Researcher: The target is a calcium-binding protein from Bacteroidota: MNTKDIEQRIENIIEDKSLNVNSANLKRYLDFIKANIELPHRVTGIESDFTYTEYGNKTPDGDKVFEIVGYEENIEDFSNIFAKVKCTDSNKEIFALQLFEFKSLEASSKEGQILADYSYWIEEYL

The starting antibody Fv is: VH: EVQLQQSGPELVKPGASVKISCKTSGYKIVLYDLYWVKQSLGKSLEWIGGNLFVRRKTTYKQFFKGKATLTVDKSSSTAYMELRSLTSEDSAVYYCARSGFSLEVGIGFWGQGTSVTVSS VL: DIVMTQSQKFMSTSVGDRVSVTCKSSQNIGSNLAWYQQKPGQSPKALIYSASNRASGVPDHFTGSGSGTDFTLTISNVQSADLAEYFCQQSLRLPYTFGGGTKLEIK

Predicted structure:
């Protein structure tokens, strides 16, 4: 993974060379997500935590499919973006979960790159 | 891999204070809530309090207000719990514990525990 | 605070048996319940979250069920490695609270 390219894309979105994670920059990233990712959008968890598991870094049972159906708009209340997601096997309940924990099922798409770059930004710069 | 490495056992006198450390690795400490839990011999687990990083606040169970102080050194990825005015009722194993992923509500990861013994 | 009650403090069983550990909450907590396993000399481990979802890597002979105020952890085909204490915990609101624990002994 070429981190220079990832960081350049993030810098272009948030218009801030520092890559600081703050409310203004999060708002710009969220506006970019809304403009470039049509909802609903199918996602799954990036990775299960494996300090507990005996089976390795990731298992199929750890990957539930969700649809992003919205976002928490009150950016100032949180340190990062929350997505409003619907679990596809539960079909009624909407959860407010941390967006950086998800990846697109269309991982090689433009939408997939936008979400992966966001997760990189939060994990490296928050 | 997520790891929570706690400081070693403490043997202390009544009335003293102790400061337990919890060094985190495998993730960035500000991304998930960090809790502290007490386990006394013959008793259940008690949630003491936590650093709720996502909501930028520190909270305590009522009983532990004034007994425990929870702090974090972000630069070293280390959380601390200070227990003051120790009595024999404070003798226990203390765990630091990280929240699970967002969907896995509750405690996802536990430190190895720190035994505190208050001797008279 | 929400009080969590595990009425059985000890249970004794044999390898291959089916055992059920119960937990009751003093208030309706929906599905906001976790189960933890603590083997002798070890820290607790996450077992079940949201009443019925196994944590990553947990064997499928552990099954969580229930909602509202009554919850059950079922261990089918008990193995010797299941020798542990089991705790429930409500995750609806702070302060989180735990049940008193159920020690499972294997004959």
């Amino acid at each position: 993974m070429n981190t220079k390219d990832i960081e350049q894309r993030i810098e272009n979105i948030i218009e801030d060379k520092s890559l600081n994670v703050n409310s203004a920059n999060l708002k710009r990233y969220l506006d970019f997500i809304k403009a470039n990712i049509e909802l609903p959008h199918r996602v799954t968890g990036i990775e299960s935590d494996f300090t507990y598991t005996e089976y390795g870094n990731k298992t199929p049972d750890g990957d539930k499919v969700f649809e992003i159906v919205g976002y928490e708009e009150n950016i100032e209340d949180f340190s990062n973006i929350f997505a409003k997601v619907k679990c596809t096997d539960s079909n009624k309940e909407i959860f407010a979960l941390q967006l950086f924990e998800f990846k697109s099922l269309e991982a090689s798409s433009k939408e997939g790159q936008i979400l992966a770059d966001y997760s990189y930004w939060i994990e490296e710069y928050l | 891999e997520v790891q929570l490495q706690q400081s070693g056992p403490e043997l202390v006198k009544p009335g003293a204070s102790v400061k337990i450390s919890c060094k985190t690795s495998g993730y960035k400490i500000v991304l998930y809530d960090l809790y502290w839990v007490k386990q006394s011999l013959g008793k259940s687990l008690e949630w003491i309090g936590g650093n709720l990083f996502v909501r930028r606040k520190t909270t305590y169970k009522q009983f532990f207000k004034g007994k425990a102080t929870l702090t974090v050194d972000k630069s070293s990825s280390t959380a601390y719990m200070e227990l003051r005015s120790l009595t024999s009722e404070d003798s226990a194993v203390y765990y630091c514990a990280r929240s699970g992923f967002s969907l896995e509500v509750g405690i996802g990861f536990w430190g190895q525990g720190t035994s505190v013994t208050v001797s008279s | 605070d929400i009080v969590m009650t595990q009425s059985q403090k000890f249970m004794s069983t044999s390898v291959g048996d089916r055992v059920s550990v119960t937990c009751k909450s003093s208030q309706n907590i929906g599905s906001n319940l976790a189960w933890y396993q603590q083997k002798p000399g070890q820290s607790p481990k996450a077992l079940i979250y949201s009443a019925s979802n196994r944590a990553s890597g947990v064997p499928d002979h552990f099954t969580g069920s229930g909602s509202g105020t009554d919850f059950t952890l079922t261990i089918s085909n008990v193995q010797s490695a299941d020798l542990a204490e089991y705790f429930c915990q409500q995750s609806l609101r702070l302060p989180y609270t735990f049940g008193g624990g159920t020690k499972l002994e294997i004959k």

Modeller: All structures and outcomes here are computed predictions, plausible but untested by experiment.

Researcher: Numbering each chain sequentially, the first mutant has VH Val30→Met, Val54→Asn, Ser102→Arg and Leu103→Gln. On the target, the valines touch Leu126 and Phe82 respectively, the serine hydrogen-bonds to Gln98 and Glu101, and the leucine meets Phe66 and Leu97. True or false: it no longer binds as well as the start.

Modeller: True, it is predicted to bind less well. VH Asn54 adds a backbone bond to target Ser79, but VH Arg102 loses the serine's hydrogen bonds and VH Gln103 has no stable partner. Those losses may be responsible, though neither is isolated.

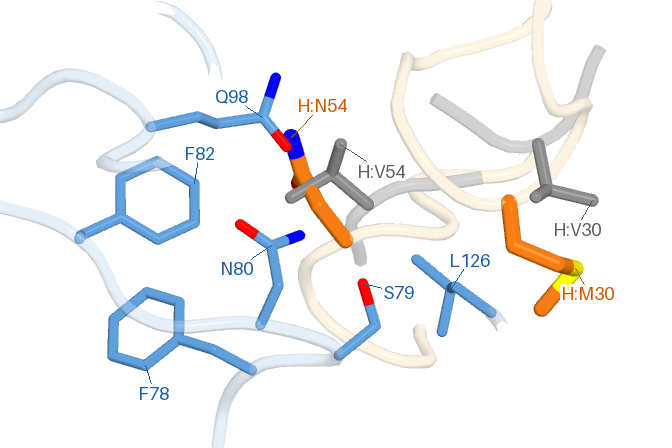
VH Val54→Asn and Val30→Met, old side chains gray and new orange, with target residues including Ser79, Phe82 and Leu126 in blue. Dashes in these pictures mark polar contacts in a single prediction; the text counts only contacts that most of the models share.

Researcher: VH Val105 has no lasting target contact. Would you expect Val105→Ser to help engagement?

Modeller: No, predicted engagement seems unaffected. Serine finds no partner either, which probably explains the tolerance.

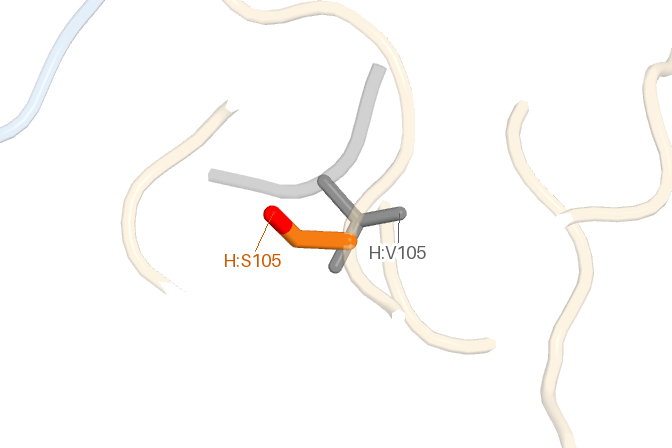
VH Val105→Ser, with no target residue close enough to show.

Researcher: VH Leu31 rests against target Phe100 and Leu126, VH Arg56 touches target Ser79, and VH Leu52 and Lys57 lack stable contacts. True or false: Leu31→Phe, Leu52→Ile, Arg56→Gly and Lys57→Ile together would boost affinity.

Modeller: False; computed affinity stays about level. VH Phe31 additionally reaches target Ile122 and bonds through its backbone to target Gln98, while VH Gly56 loses contact. Gains and losses may cancel.

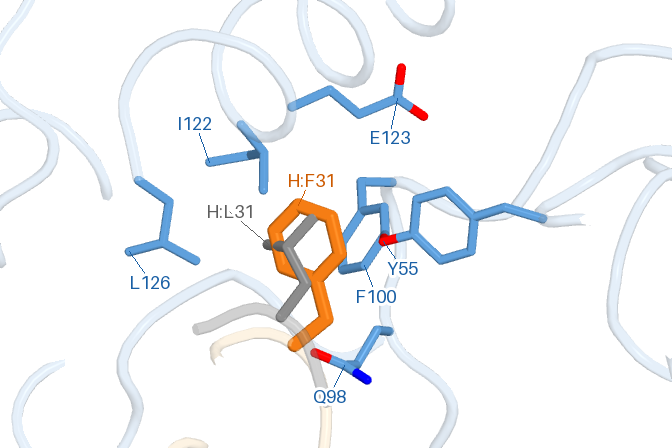
VH Leu31→Phe beside target Gln98, Phe100, Ile122 and Leu126.

Researcher: Can you tell me whether VH Leu31→Met, Val54→His, Arg56→Ser and Leu103→Phe improve or worsen binding? The original residues' target partners include Phe100, Phe82, Ser79 and Leu97, respectively.

Modeller: They worsen predicted binding greatly. No reliable bound arrangement emerges, so contacts cannot explain the drop.

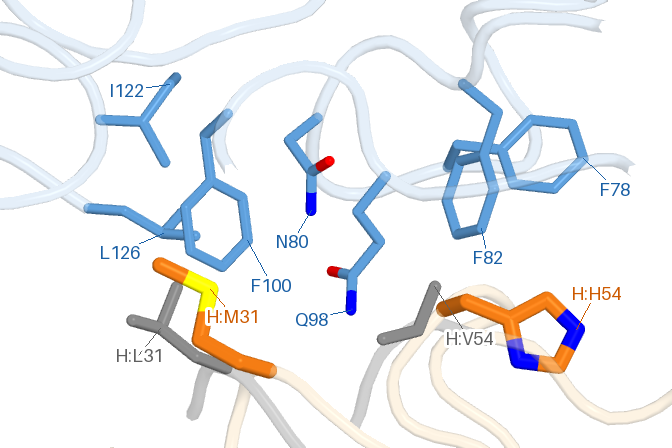
VH Leu31→Met and Val54→His with target Phe78, Phe82, Phe100 and Leu126.

Researcher: Next are VH Lys28→Arg, Phe101→Leu, Ser102→Leu and Phe109→Tyr. On the target, the lysine bonds to the Glu124 and Leu126 backbones, both phenylalanines touch Asp49, and the serine bonds to Gln98 and Glu101. True or false: this mutant no longer binds as well as the running best.

Modeller: False; it is expected to bind about as well. The binder shifts, and VH Leu102 lies against target Asp61, Glu101 and Phe102. That packing may compensate for the serine's lost hydrogen bonds.

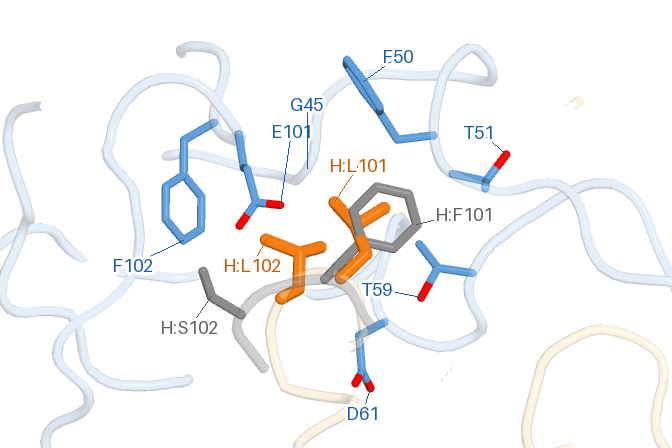
VH Ser102→Leu and Phe101→Leu near target Thr59, Asp61, Glu101 and Phe102.

Researcher: Would you expect VH Val54→Pro, Phe101→Tyr and Ser102→Pro, with VL Ser56→Ala, to help? The valine touches target Phe82, the other two VH residues contact target Glu101, and the VL serine only grazes the surface around target Asp49.

Modeller: No, modelled engagement is about unchanged. VH Pro54 adds a backbone bond to target Ser79 and contact with target Gln98, while VH Pro102 sits against target Glu101 and Phe102. Again, the hydrogen bonds of VH Ser102 appear replaceable.

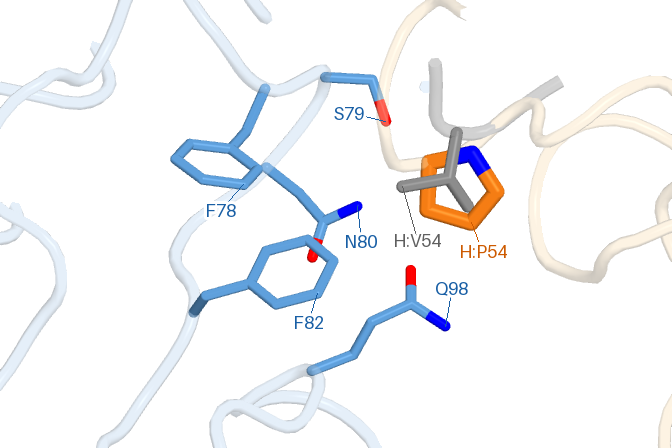
VH Val54→Pro with target Ser79, Phe82 and Gln98.

Researcher: Consider VH Leu31→Arg and Phe109→Asn with VL Asn53→Trp and Ser56→His. On the target, the leucine contacts Phe100 and Leu126, the phenylalanine meets Asp49, the asparagine bonds to Lys64, and the serine skims the surface. True or false: these would boost affinity.

Modeller: False; predicted affinity goes down, and the binder's placement is uncertain. A charge beside greasy target Phe100 and Leu126 could be costly, but any of the four mutations might contribute.

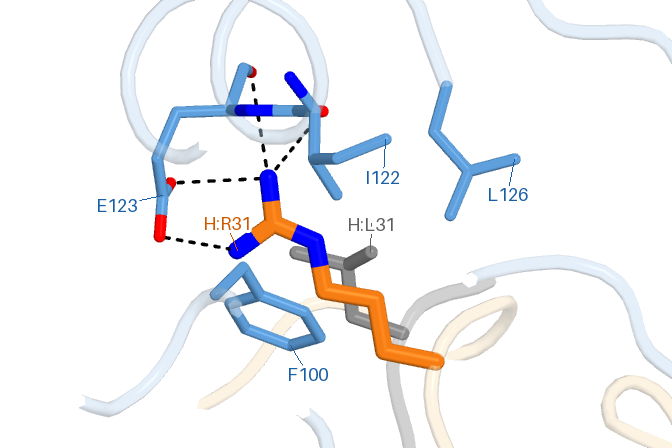
VH Leu31→Arg near target Phe100, Ile122, Glu123 and Leu126.

Researcher: VL Ser91 has no regular target partner. Does Ser91→His improve or worsen binding?

Modeller: Neither; the prediction looks neutral. The binder shifts, but histidine also makes no lasting contact, probably leaving it little influence.

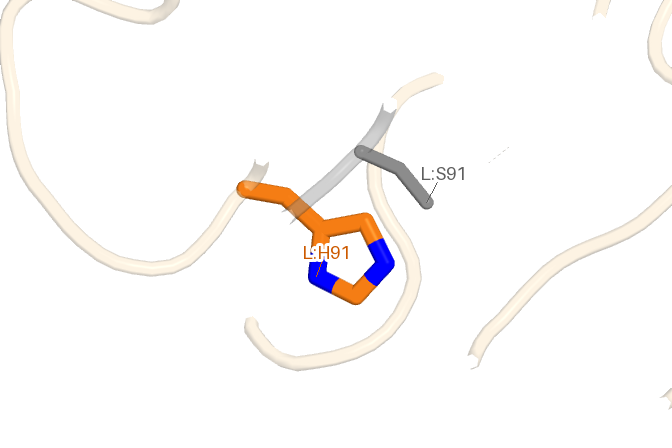
VL Ser91→His, with no target residue near enough to draw.

Researcher: VH Val30 and Leu31 both touch target Leu126, and VH Ser102 and Leu103 both touch target Leu97. True or false: with Val30→Leu, Leu31→Ile, Ser102→Asn and Leu103→Phe, binding falls short of the running best.

Modeller: True, predicted binding is far weaker, with no dependable arrangement to inspect. Both mutants containing VH Leu103→Phe fare very badly, hinting that a ring fits poorly there, though each carries other mutations.

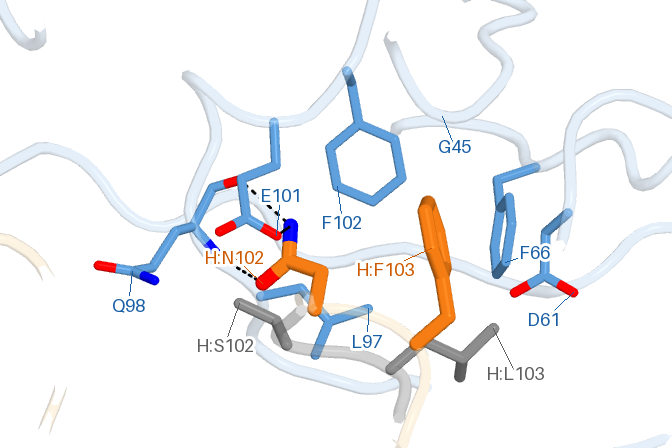
VH Ser102→Asn and Leu103→Phe with target Phe66, Leu97, Gln98 and Glu101.

Researcher: VH Phe101 lies against target Ser48, Asp49 and Glu101. Would you expect VH Phe101→Asn to help?

Modeller: No, engagement is predicted to stay similar, so the start remains the running best. Asparagine only brushes the target, but VH Leu103 gains target Phe82 and VL Tyr49 gains target Phe50 as the binder moves, perhaps offsetting the lost ring.

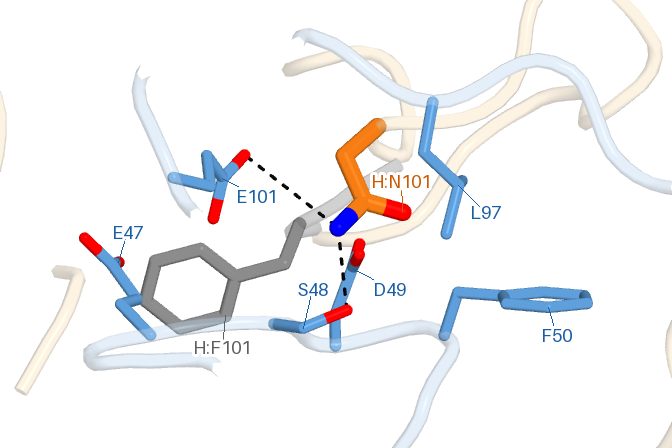
VH Phe101→Asn near target Ser48, Asp49, Phe50 and Glu101.

Researcher: True or false: VH Lys57→Thr, Ser99→Ala, Phe101→Tyr and Val105→Ser would boost affinity. Of the old residues, only the phenylalanine has stable contacts, with target Ser48, Asp49 and Glu101.

Modeller: True, predicted affinity rises greatly, and this becomes the running best. VH Tyr101 now meets target Ile46. In the shifted complex, VH Tyr32 gains target Gln98, VH Val54 gains target Phe78, and VH Ser102 trades target Leu97 for Phe95. Better seating against the target's aromatic rings may explain the gain. No single mutation earns the credit: VH Val105→Ser is neutral alone, and VH Phe101→Tyr also appears in a neutral mutant.

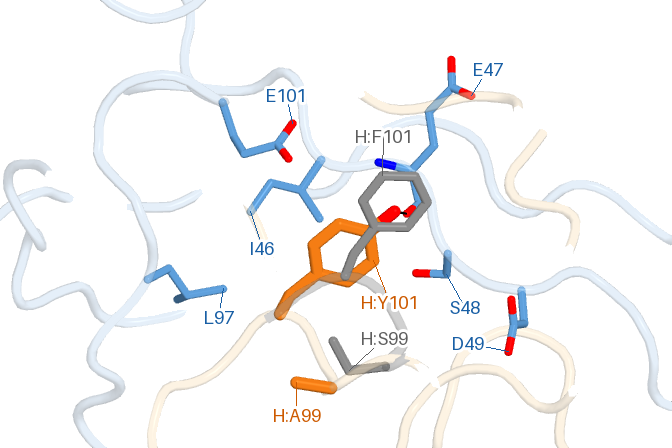
VH Phe101→Tyr and Ser99→Ala with target Ile46, Asp49, Leu97 and Glu101.

Researcher: On that new background, do VH Tyr32→Phe, Arg56→Gly, Leu103→Met and Phe109→His improve or worsen binding? On the target, the tyrosine bonds to Glu101 and the arginine to the Glu76 and Phe78 backbones. The leucine nestles against Phe78, Phe82 and Ala96, and the phenylalanine touches Asp49.

Modeller: They sharply worsen modelled binding, leaving no trustworthy placement. Removing the tyrosine hydroxyl and arginine side chain plausibly costs hydrogen bonds, but the four effects cannot be separated.

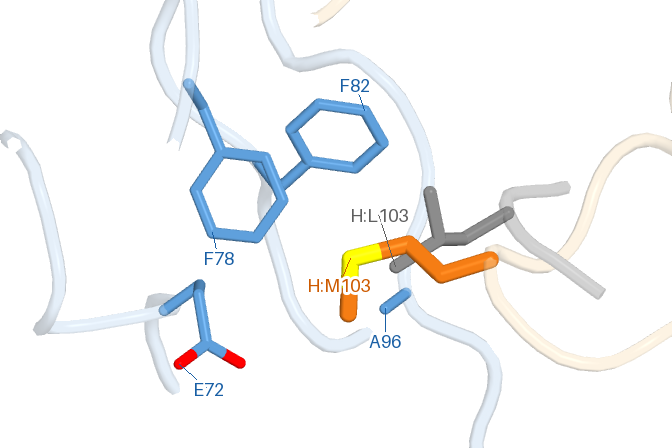
VH Leu103→Met beside target Glu72, Phe78, Phe82 and Ala96.

Researcher: VH Leu31 touches target Phe100 and Leu126, and its backbone bonds to target Gln98. True or false: with Leu31→Phe alone, the binder no longer matches the running best.

Modeller: False; it is predicted to bind better, and becomes the running best. VH Phe31 keeps those contacts and adds target Glu123, although VH Tyr32 loses target Phe100. The larger ring probably fills this mostly hydrophobic patch more fully. In the earlier neutral mutant, companion mutations or different seating may mask that benefit.

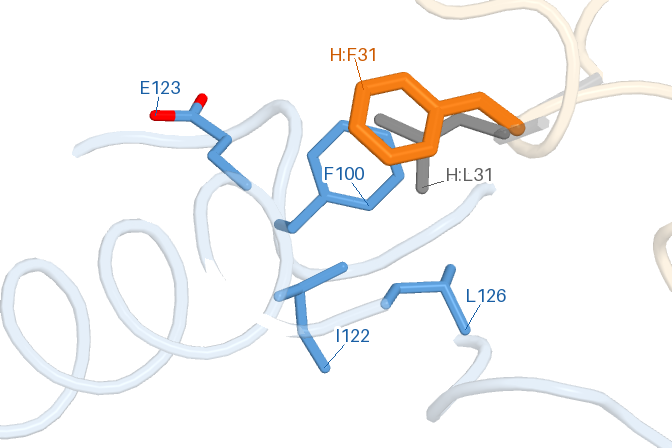
VH Leu31→Phe with target Phe100, Ile122, Glu123 and Leu126.

Researcher: VH Leu103 contacts target Phe78, Phe82 and Ala96, sharing a backbone hydrogen bond with the alanine. Would you expect Leu103→Glu to help?

Modeller: No, it is expected to hinder engagement severely. The binder shifts and glutamate holds none of those contacts. Burying a carboxylate against aromatic rings is probably costly, and nearby target Glu72 may repel it.

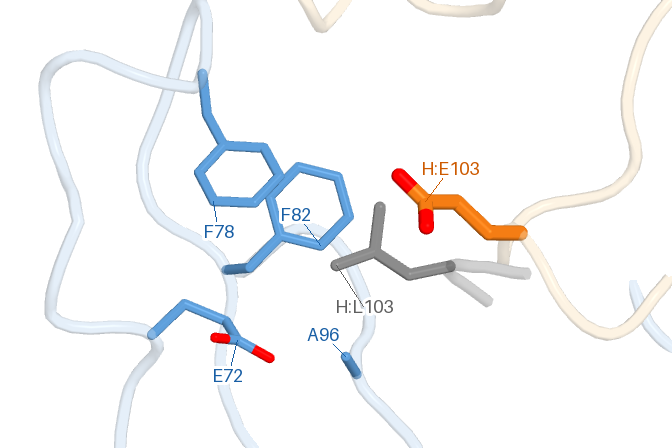
VH Leu103→Glu beside target Glu72, Phe78, Phe82 and Ala96.

Researcher: VL Ser91 still lacks a stable target contact. True or false: Ser91→His would boost affinity on this background.

Modeller: False; computed affinity stays about level, so the mutation is not kept. Histidine again finds no partner, suggesting this position lies outside the interface.

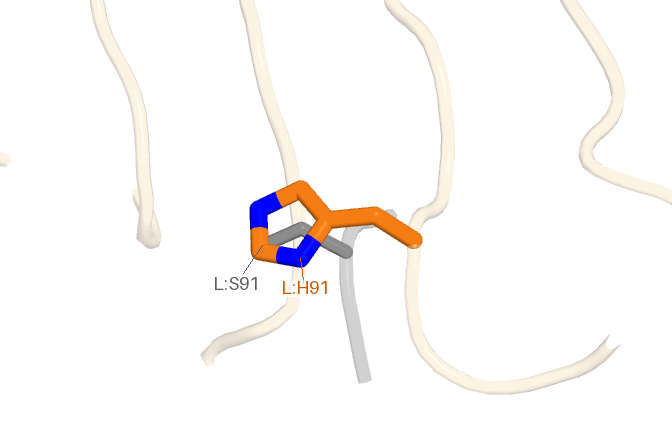
VL Ser91→His, with no target residue within drawing range.

Researcher: Which design is best overall?

Modeller: The one carrying VH Leu31→Phe, Lys57→Thr, Ser99→Ala, Phe101→Tyr and Val105→Ser. It has a confidently modelled interface and is predicted to bind far better than the start: VH: EVQLQQSGPELVKPGASVKISCKTSGYKIVFYDLYWVKQSLGKSLEWIGGNLFVRRTTTYKQFFKGKATLTVDKSSSTAYMELRSLTSEDSAVYYCARAGYSLESGIGFWGQGTSVTVSS VL: DIVMTQSQKFMSTSVGDRVSVTCKSSQNIGSNLAWYQQKPGQSPKALIYSASNRASGVPDHFTGSGSGTDFTLTISNVQSADLAEYFCQQSLRLPYTFGGGTKLEIK

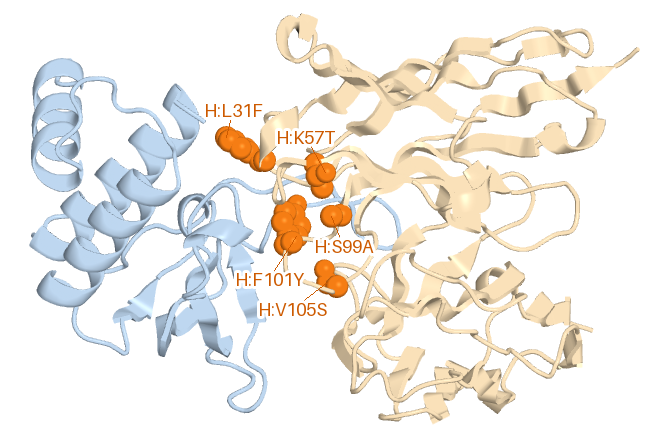
The final complex, target pale blue and binder pale orange, with side chains that differ from the start as orange spheres.

Researcher: What does this target want from a binder?

Modeller: The predictions favor two hydrophobic anchors, each supported by a single mutation: phenylalanine at VH 31 against target Phe100 and Leu126, and leucine at VH 103 against target Phe78, Phe82 and Ala96. VH Val30 and Val54 extend these patches, and VH Ser102 touches target Phe95.

Hydrogen bonds surround them, though their individual worth is untested. VH Lys28 and Arg56 reach the target backbone, VH Tyr32 reaches target Glu101, and VL Asn53 reaches target Glu93. VH Thr57, Ala99, Tyr101 and Ser105 are favored as a set, perhaps for how they seat the binder.

Above all, the predictions disfavor glutamate at VH 103. Glutamine, methionine or phenylalanine there, and arginine, methionine or isoleucine at VH 31, also deserve caution, although that evidence comes only from combined mutations.